# Designing a minibinder against a DmmA-like C-terminal domain

The target is a dimethylamine monooxygenase subunit DmmA-like C-terminal domain-containing protein from Bacillaceae, possibly just one domain of it: MKASTSPTYVPNKRKYLFVGDQAGMSILMPLMQKALKEDTPFEAVFTGDREETDLTSWLQSQKMGCYLYIAMNWDALTLMMKTAGACGFSEEEAQYIGHGVKEIRVFCCRCHHVTTVYEHLSGGKVTCRSCQVLLTVSDHYSPRRESYLGYITSGGAKE

The starting binder is a 77-residue miniprotein: DNERLKNFLRFLITRLQTGDDKDGKADFSEFFEEMKKMGVDENDPEMQIIVALIKMVGNKNKEEAIKALKEYLKALD

The target site has a helical part (Q22, M25, S26, M29, M32, Q33, A35, L36 and K37), strand residues (F42, E43 and F46) and loop residues (D39, T40, P41, D49 and E52).

Every structure and binding effect described here is computed, and nothing has been measured. Substitutions are always in the binder, and each mutant is made from and compared with the running best. That is initially the starting design, which cannot be placed reliably on the target.

## 1. F11Y and E34A

The mutant carrying F11Y and E34A ranks worse. It adds a hydroxyl to a ring in binder helix 1 and removes a negative charge from helix 2. Neither it nor the starting design docks reliably, so contacts cannot explain the difference, and the pair is dropped.

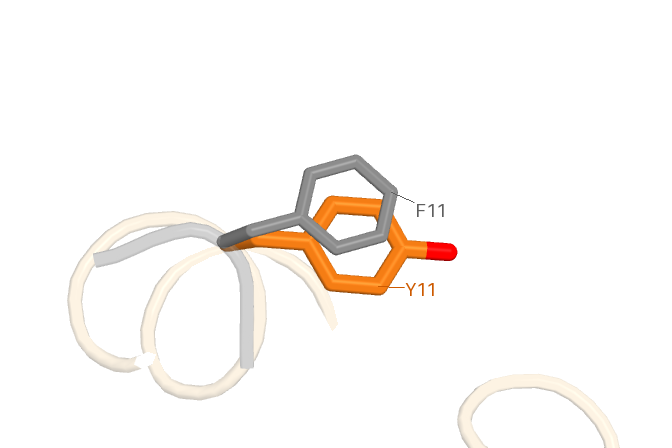
F11Y, with the old binder laid onto the new pose and no target residue near enough to draw; close-ups show old side chains in gray, new ones in orange and target residues in blue. In every panel, a dashed line is a polar contact in that particular model; only those that persist from model to model count as bonds in the text.

## 2. R4N and R15N

With R4N and R15N, predicted binding is reduced. Two long, positive side chains in helix 1 become short, neutral amides. The binder's placement stays uncertain, leaving no specific interaction to blame, and both arginines stay.

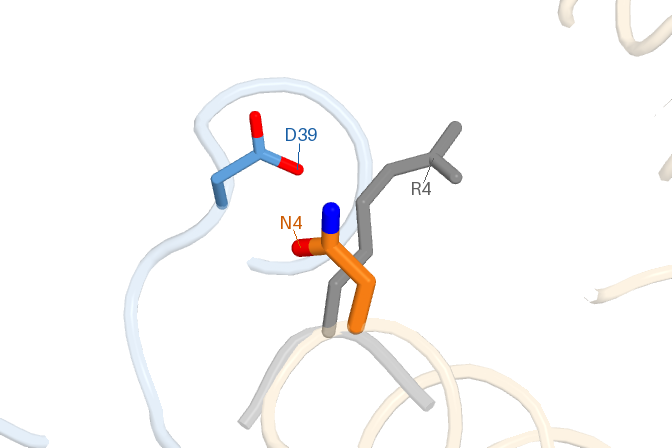
R4N, shown with target D39.

## 3. R4Q, F8L, F11L and T14L

Combining R4Q, F8L, F11L and T14L is computed to be unfavorable. Helix 1 loses a charge, and leucines replace two aromatic rings and a threonine. This leucine-rich surface still finds no dependable binding mode, and the set is discarded.

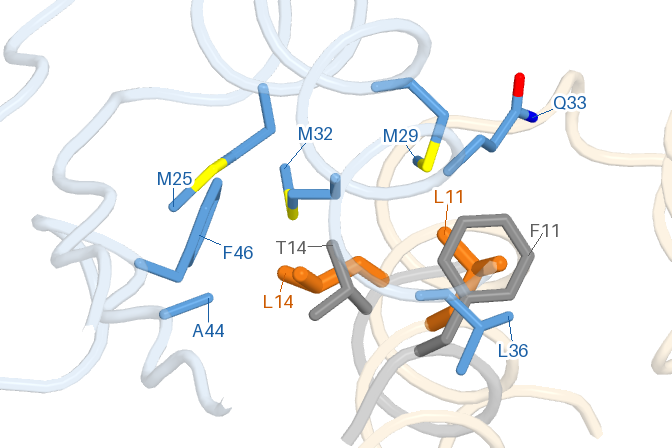
T14L and F11L, with target M25, M29, M32, Q33, L36, A44 and F46.

## 4. T14F and R15Y

The T14F and R15Y mutant ranks worse. Neighboring polar positions in helix 1 become aromatic, offering more surface to bury, but the model still cannot settle where the binder sits. The starting design remains the running best.

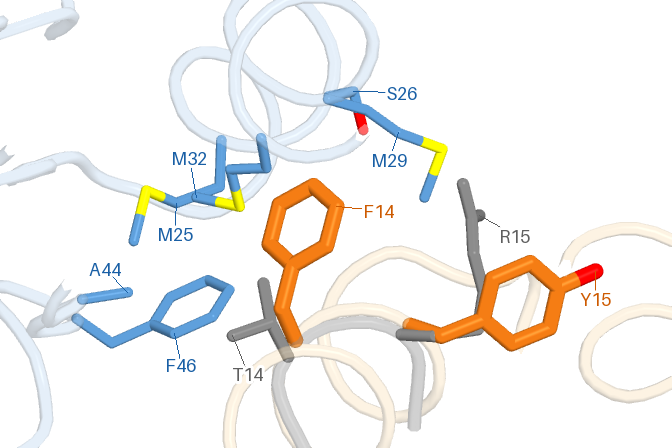
T14F and R15Y, with target M25, S26, M29, M32, A44 and F46.

## 5. R4K, R10Y, T14S and M38F

Together, R4K, R10Y, T14S and M38F reduce predicted binding. Position 4 keeps its charge, position 14 loses a methyl group, and rings appear at position 10 in helix 1 and position 38 in helix 2. No trustworthy interface emerges to explain the result, and none of these substitutions is kept.

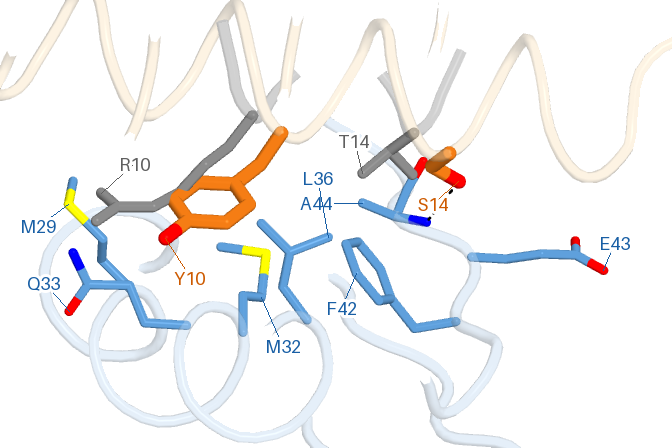
T14S and R10Y, with the old binder laid onto the new pose and target M29, M32, Q33, L36, F42, E43 and A44 drawn.

## 6. F11Y, Q17Y, T18S and E30T

With F11Y, Q17Y, T18S and E30T, predicted binding is improved, and this mutant becomes the running best. The binder now has a well-defined position, with helix 1 against the target.

Binder Y11 lies against target M29, M32, Q33 and L36 and hydrogen-bonds to Q33. Binder Y17 touches target D21, Q22, M25 and F46 and hydrogen-bonds to the backbone of T47. Tyrosine plausibly suits both places because its ring covers nonpolar surface while its hydroxyl can reach a polar partner. Binder S18 sits against target M25 and S26, while T30 in helix 2 makes no lasting contact.

No one substitution can take the credit. F11Y is also part of mutant 1, which ranks worse, so its value may depend on what accompanies it.

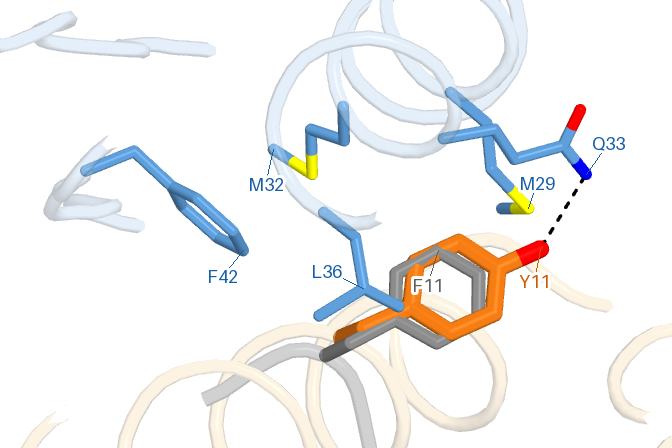
F11Y, with target M29, M32, Q33, L36 and F42.

## 7. Y17N and F32Y

The Y17N and F32Y mutant ranks far worse and is dropped. It no longer docks reliably. Asparagine is probably too short to replace binder Y17 against target M25 and F46 or to reach the T47 backbone. Binder F32 in helix 2 has no regular target contact, but adding a hydroxyl there could disturb the binder's own fold, so either substitution may be responsible.

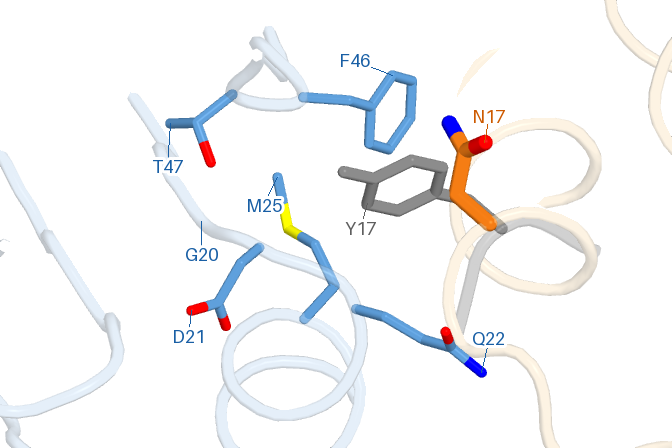
Y17N, with the mutant laid onto the earlier design's pose and target G20, D21, Q22, M25, F46 and T47 drawn.

## 8. N7H and Y11R

Introducing N7H and Y11R is computed to be unfavorable, and the running best stands. Before the change, binder N7 hydrogen-bonds to the backbone of target T40 and touches F42, while binder Y11 covers the patch around target M29, M32 and L36. The mutant docks differently, with neither new side chain holding on to the target. Histidine may not match the amide's geometry, and a charged arginine seems a poor fit for a largely nonpolar patch.

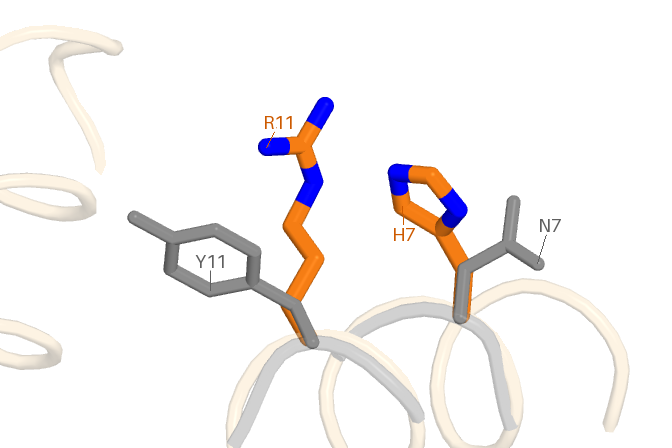
Y11R and N7H, with the old binder laid onto the new pose and no target residue near enough to draw.

## 9. T14A and N59P

T14A with N59P improves predicted binding, and both are carried forward. Binder T14 touches target M25, M32 and F46, whereas the smaller A14 rests on M32. Binder Y17 gains a hydrogen bond to target D49 while losing contact with D21 and Q22, and binder I13 leaves target F46.

Alanine favors helices and removes a hydroxyl from nonpolar surroundings, which may outweigh the lost contacts. Position 59 lies in a binder loop and does not engage the target before or after, though proline might stiffen that loop.

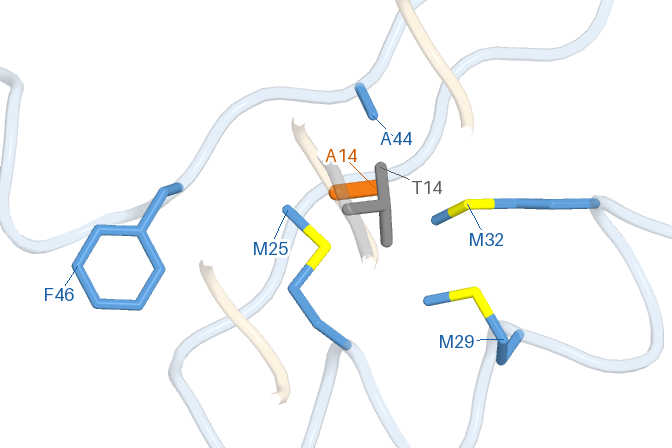
T14A, with target M25, M29, M32, A44 and F46.

## 10. E3V and F8I

The mutant with E3V and F8I ranks better and takes over as the running best. Near the start of helix 1, E3 only grazes target P41, while V3 rests against it. A small nonpolar side chain is a reasonable partner for a proline ring. Binder I8 keeps the contact that F8 makes with target L36, so that contact needs no aromatic ring.

Elsewhere, binder R4 gains a salt bridge to target D39, and binder M38 meets target K37. The improvement may be spread across these changes.

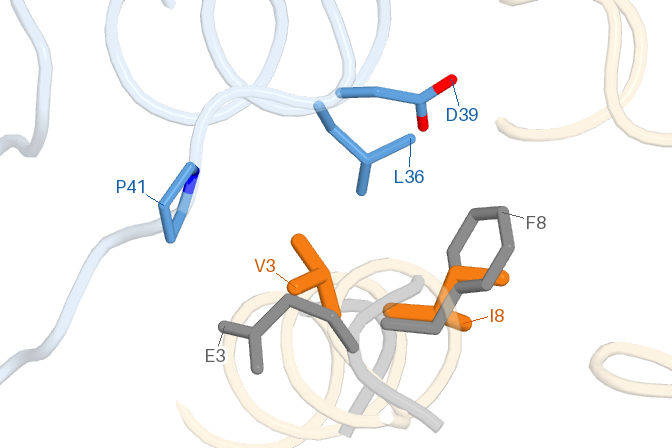
E3V and F8I, with target L36, D39 and P41.

## 11. I13V and Y17Q

After I13V and Y17Q, predicted binding is essentially unchanged, and the pair is not adopted. In this comparison, binder I13 touches target F46 and binder Y17 touches D21, Q22, M25 and F46, so some contacts lost in mutant 9 evidently come and go. V13 falls away from the target, and Q17 retains only F46.

The tyrosine therefore appears dispensable in this background. Glutamine's extra length may explain the contrast with asparagine in mutant 7, but the accompanying substitutions and backgrounds also differ.

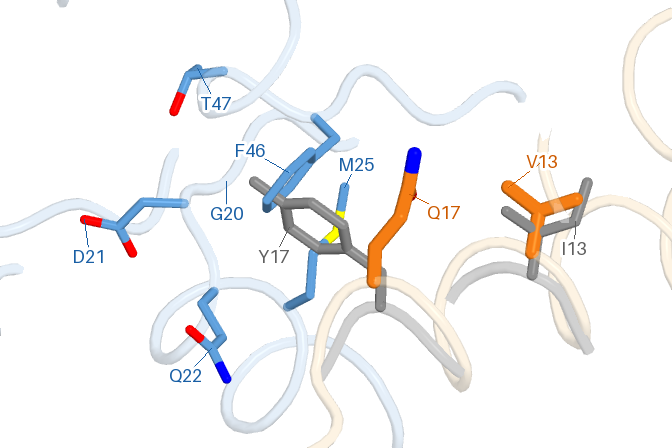
Y17Q and I13V, with target G20, D21, Q22, M25, F46 and T47.

## 12. S18Y and M38W

S18Y and M38W are computed to be strongly unfavorable, and both are rejected. In the running best, binder S18 fits against target M25 and S26, and binder M38 in helix 2 lies along target Q33 and K37. With large rings at both positions, the binder loses its defined placement. Crowding at one or both spots is a plausible cause.

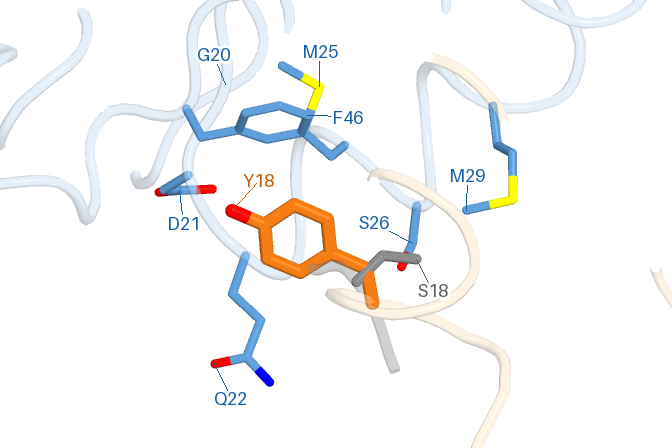
S18Y, with target G20, D21, Q22, M25, S26, M29 and F46.

## 13. Y11A and A14Q

With Y11A and A14Q, predicted binding is sharply reduced, and the mutant is set aside. Alanine removes the ring that covers target M29, M32 and L36, along with the hydrogen bond to Q33. Glutamine puts a longer, polar group where binder A14 meets target M32 and F46. The binder adopts another pose, in which neither position keeps a target contact. This suggests that the helix needs its large residue at 11, its small one at 14, or both.

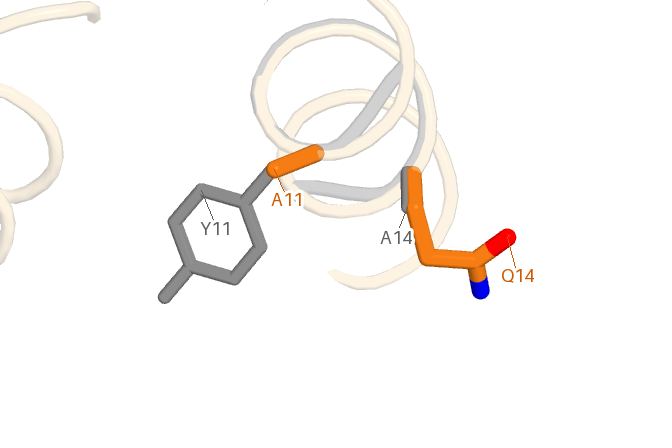
Y11A and A14Q, with the old binder laid onto the new pose and no target residue near enough to draw.

## 14. R4T, R10A, A14G and R15N

The combination of R4T, R10A, A14G and R15N ranks far worse and is not kept. It strips helix 1 of the R4 salt bridge to target D39 and the R15 contact with target M29. It also removes binder R10, which lies along target F42 and E43 and hydrogen-bonds to the F42 backbone. Glycine at 14 gives up the methyl against target M32 and F46 and may loosen the helix. The mutant cannot be placed reliably, and the separate costs are unknown.

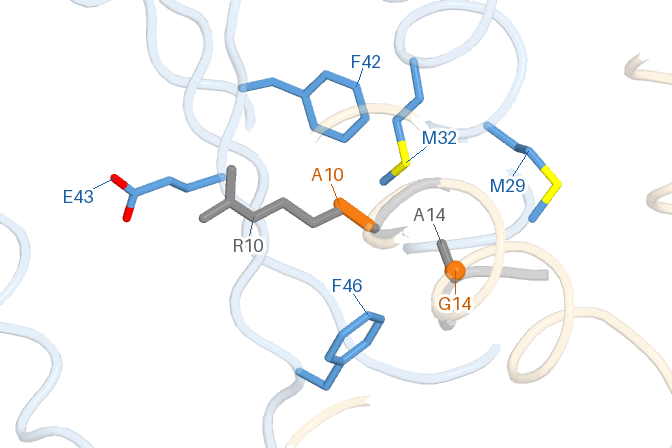
R10A and A14G, with the mutant laid onto the earlier design's pose and target M29, M32, F42, E43 and F46 drawn.

## 15. R10L and E34Q

R10L and E34Q leave predicted binding about the same, so the running best is retained. Binder L10 lacks arginine's hydrogen bond to the target F42 backbone, but it still touches F42 and E43 and also reaches F46. In helix 2, Q34 hydrogen-bonds to target Q33, which E34 only brushes. Binder A14 also gains contact with target M29. These gains may offset the lost bond, and a positive charge at 10 does not appear essential.

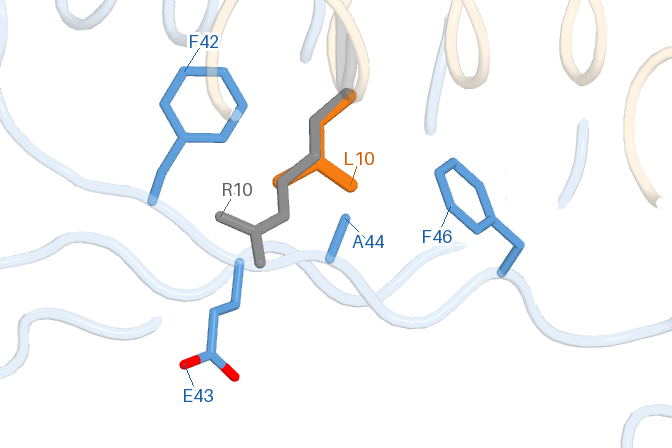
R10L, with target F42, E43, A44 and F46.

## 16. K36R and E63Q

The K36R and E63Q pair is computed to be favorable and joins the running best. Binder position 36 in helix 2 stays positive, and position 63 in helix 4 loses a negative charge. Neither has a persistent target contact before or after. Binder N7 gains contact with target L36 while binder M35 loses it, but this exchange does not clearly explain the improvement.

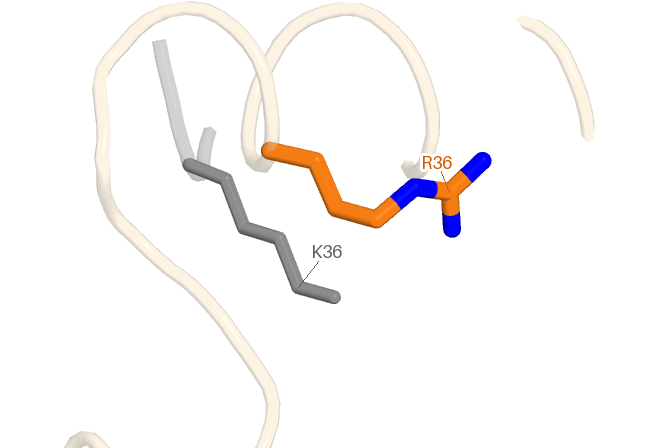
K36R, with no target residue near enough to draw.

## 17. N7L and R10F

N7L with R10F greatly reduces predicted binding, and neither is retained. In the running best, binder N7 touches target L36 and F42 and hydrogen-bonds to the backbone of T40 and F42, while binder R10 also bonds to the F42 backbone. The new side chains cannot make these bonds.

The binder moves to a different pose, with L7 on target M25 and M29 and F10 on the patch that Y11 otherwise covers. The polar pair probably helps fix the alignment of helix 1. Since mutant 15 tolerates leucine at 10, losing N7 is the likelier problem, although phenylalanine's bulk may also matter.

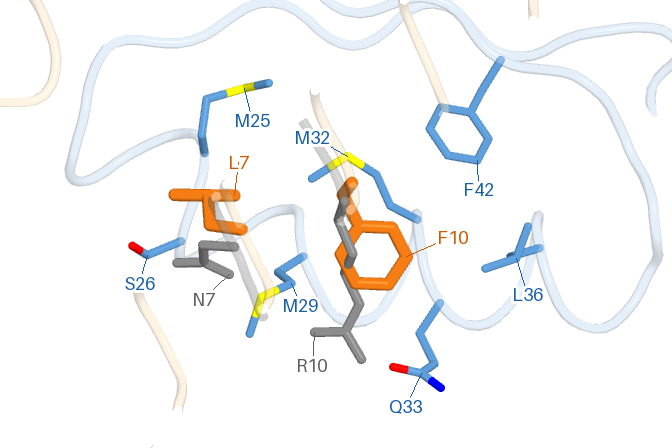
N7L and R10F, with the old binder laid onto the new pose and target M25, S26, M29, M32, Q33, L36 and F42 drawn.

## 18. E33S and D41K

The mutant bearing E33S and D41K ranks worse and is dropped. It removes a negative charge from binder helix 2 and reverses one in a loop, at positions that do not engage the target in either design. Binder N7 loses its contact with target L36, but the contacts otherwise offer little explanation.

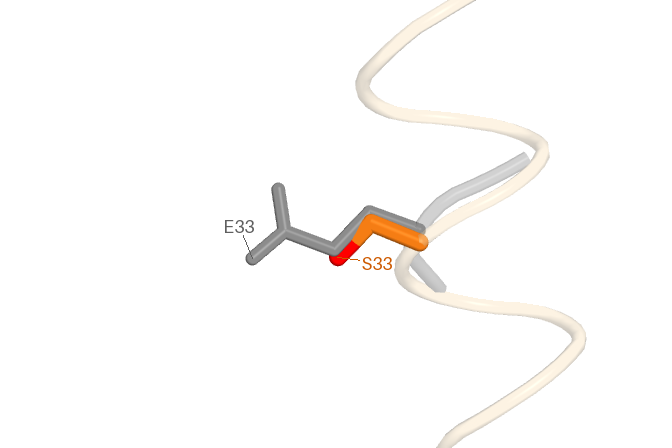
E33S, with no target residue near enough to draw.

## 19. M38Q and K70M

With M38Q and K70M, predicted binding is much reduced, and the running best stays. Binder M38 lies against target Q33 and K37, whereas the more polar Q38 only skims Q33, L36 and K37. In helix 4, K70 forms salt bridges with target D49 and E52, which neutral methionine cannot replace.

The pose shifts, binder N7 leaves target L36, and the backbone of binder G19 loses its hydrogen bond to target Q22. Positions 38 and 70 may brace helix 1 from either side, though their effects are not separated here.

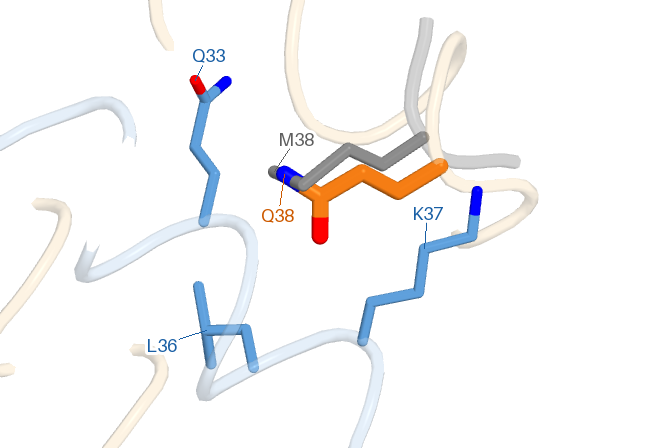
M38Q, with target Q33, L36 and K37.

## The final design

The best design overall is mutant 16: DNVRLKNILRYLIARLYSGDDKDGKADFSTFFEEMRKMGVDENDPEMQIIVALIKMVGPKNKQEAIKALKEYLKALD

It carries E3V, F8I, F11Y, T14A, Q17Y, T18S, E30T, K36R, N59P and E63Q. It ranks far better than the starting design, and its interface is predicted with confidence.

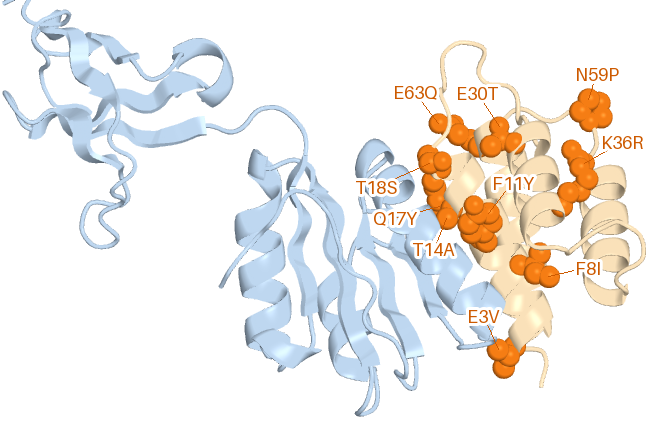
The final complex, with the target in pale blue, the binder in pale orange and side chains that differ from the start as orange spheres.

## What this target wants from a binder

The predictions favor a helix laid across the target's methionine-rich surface. At its center, binder Y11 covers target M29, M32 and L36 and hydrogen-bonds to Q33. Beside it, small side chains suit binder position 14, against target M32, and position 18, against target M25 and S26, while binder R15 lies along target M29.

Toward the start of the helix, the favored residues are a nonpolar V3 on target P41 and an N7 amide bonded to the backbone of target T40 and F42. Binder position 10 meets target F42 and E43 with arginine, or with leucine when paired with E34Q. At the far end, binder Y17 reaches target F46 and D49, although glutamine appears tolerable, and the binder G19 backbone bonds to target Q22. Outside helix 1, the models favor methionine at 38 along target Q33 and K37, and a positive side chain at 70 facing target D49 and E52.

The predictions argue against shrinking or charging position 11, putting large rings at 18 and 38 together, making both 7 and 10 nonpolar, stripping helix 1 of its arginines, or giving up M38 and K70 together. Every mutant combines substitutions, so these preferences are firmer for the combinations than for any single position.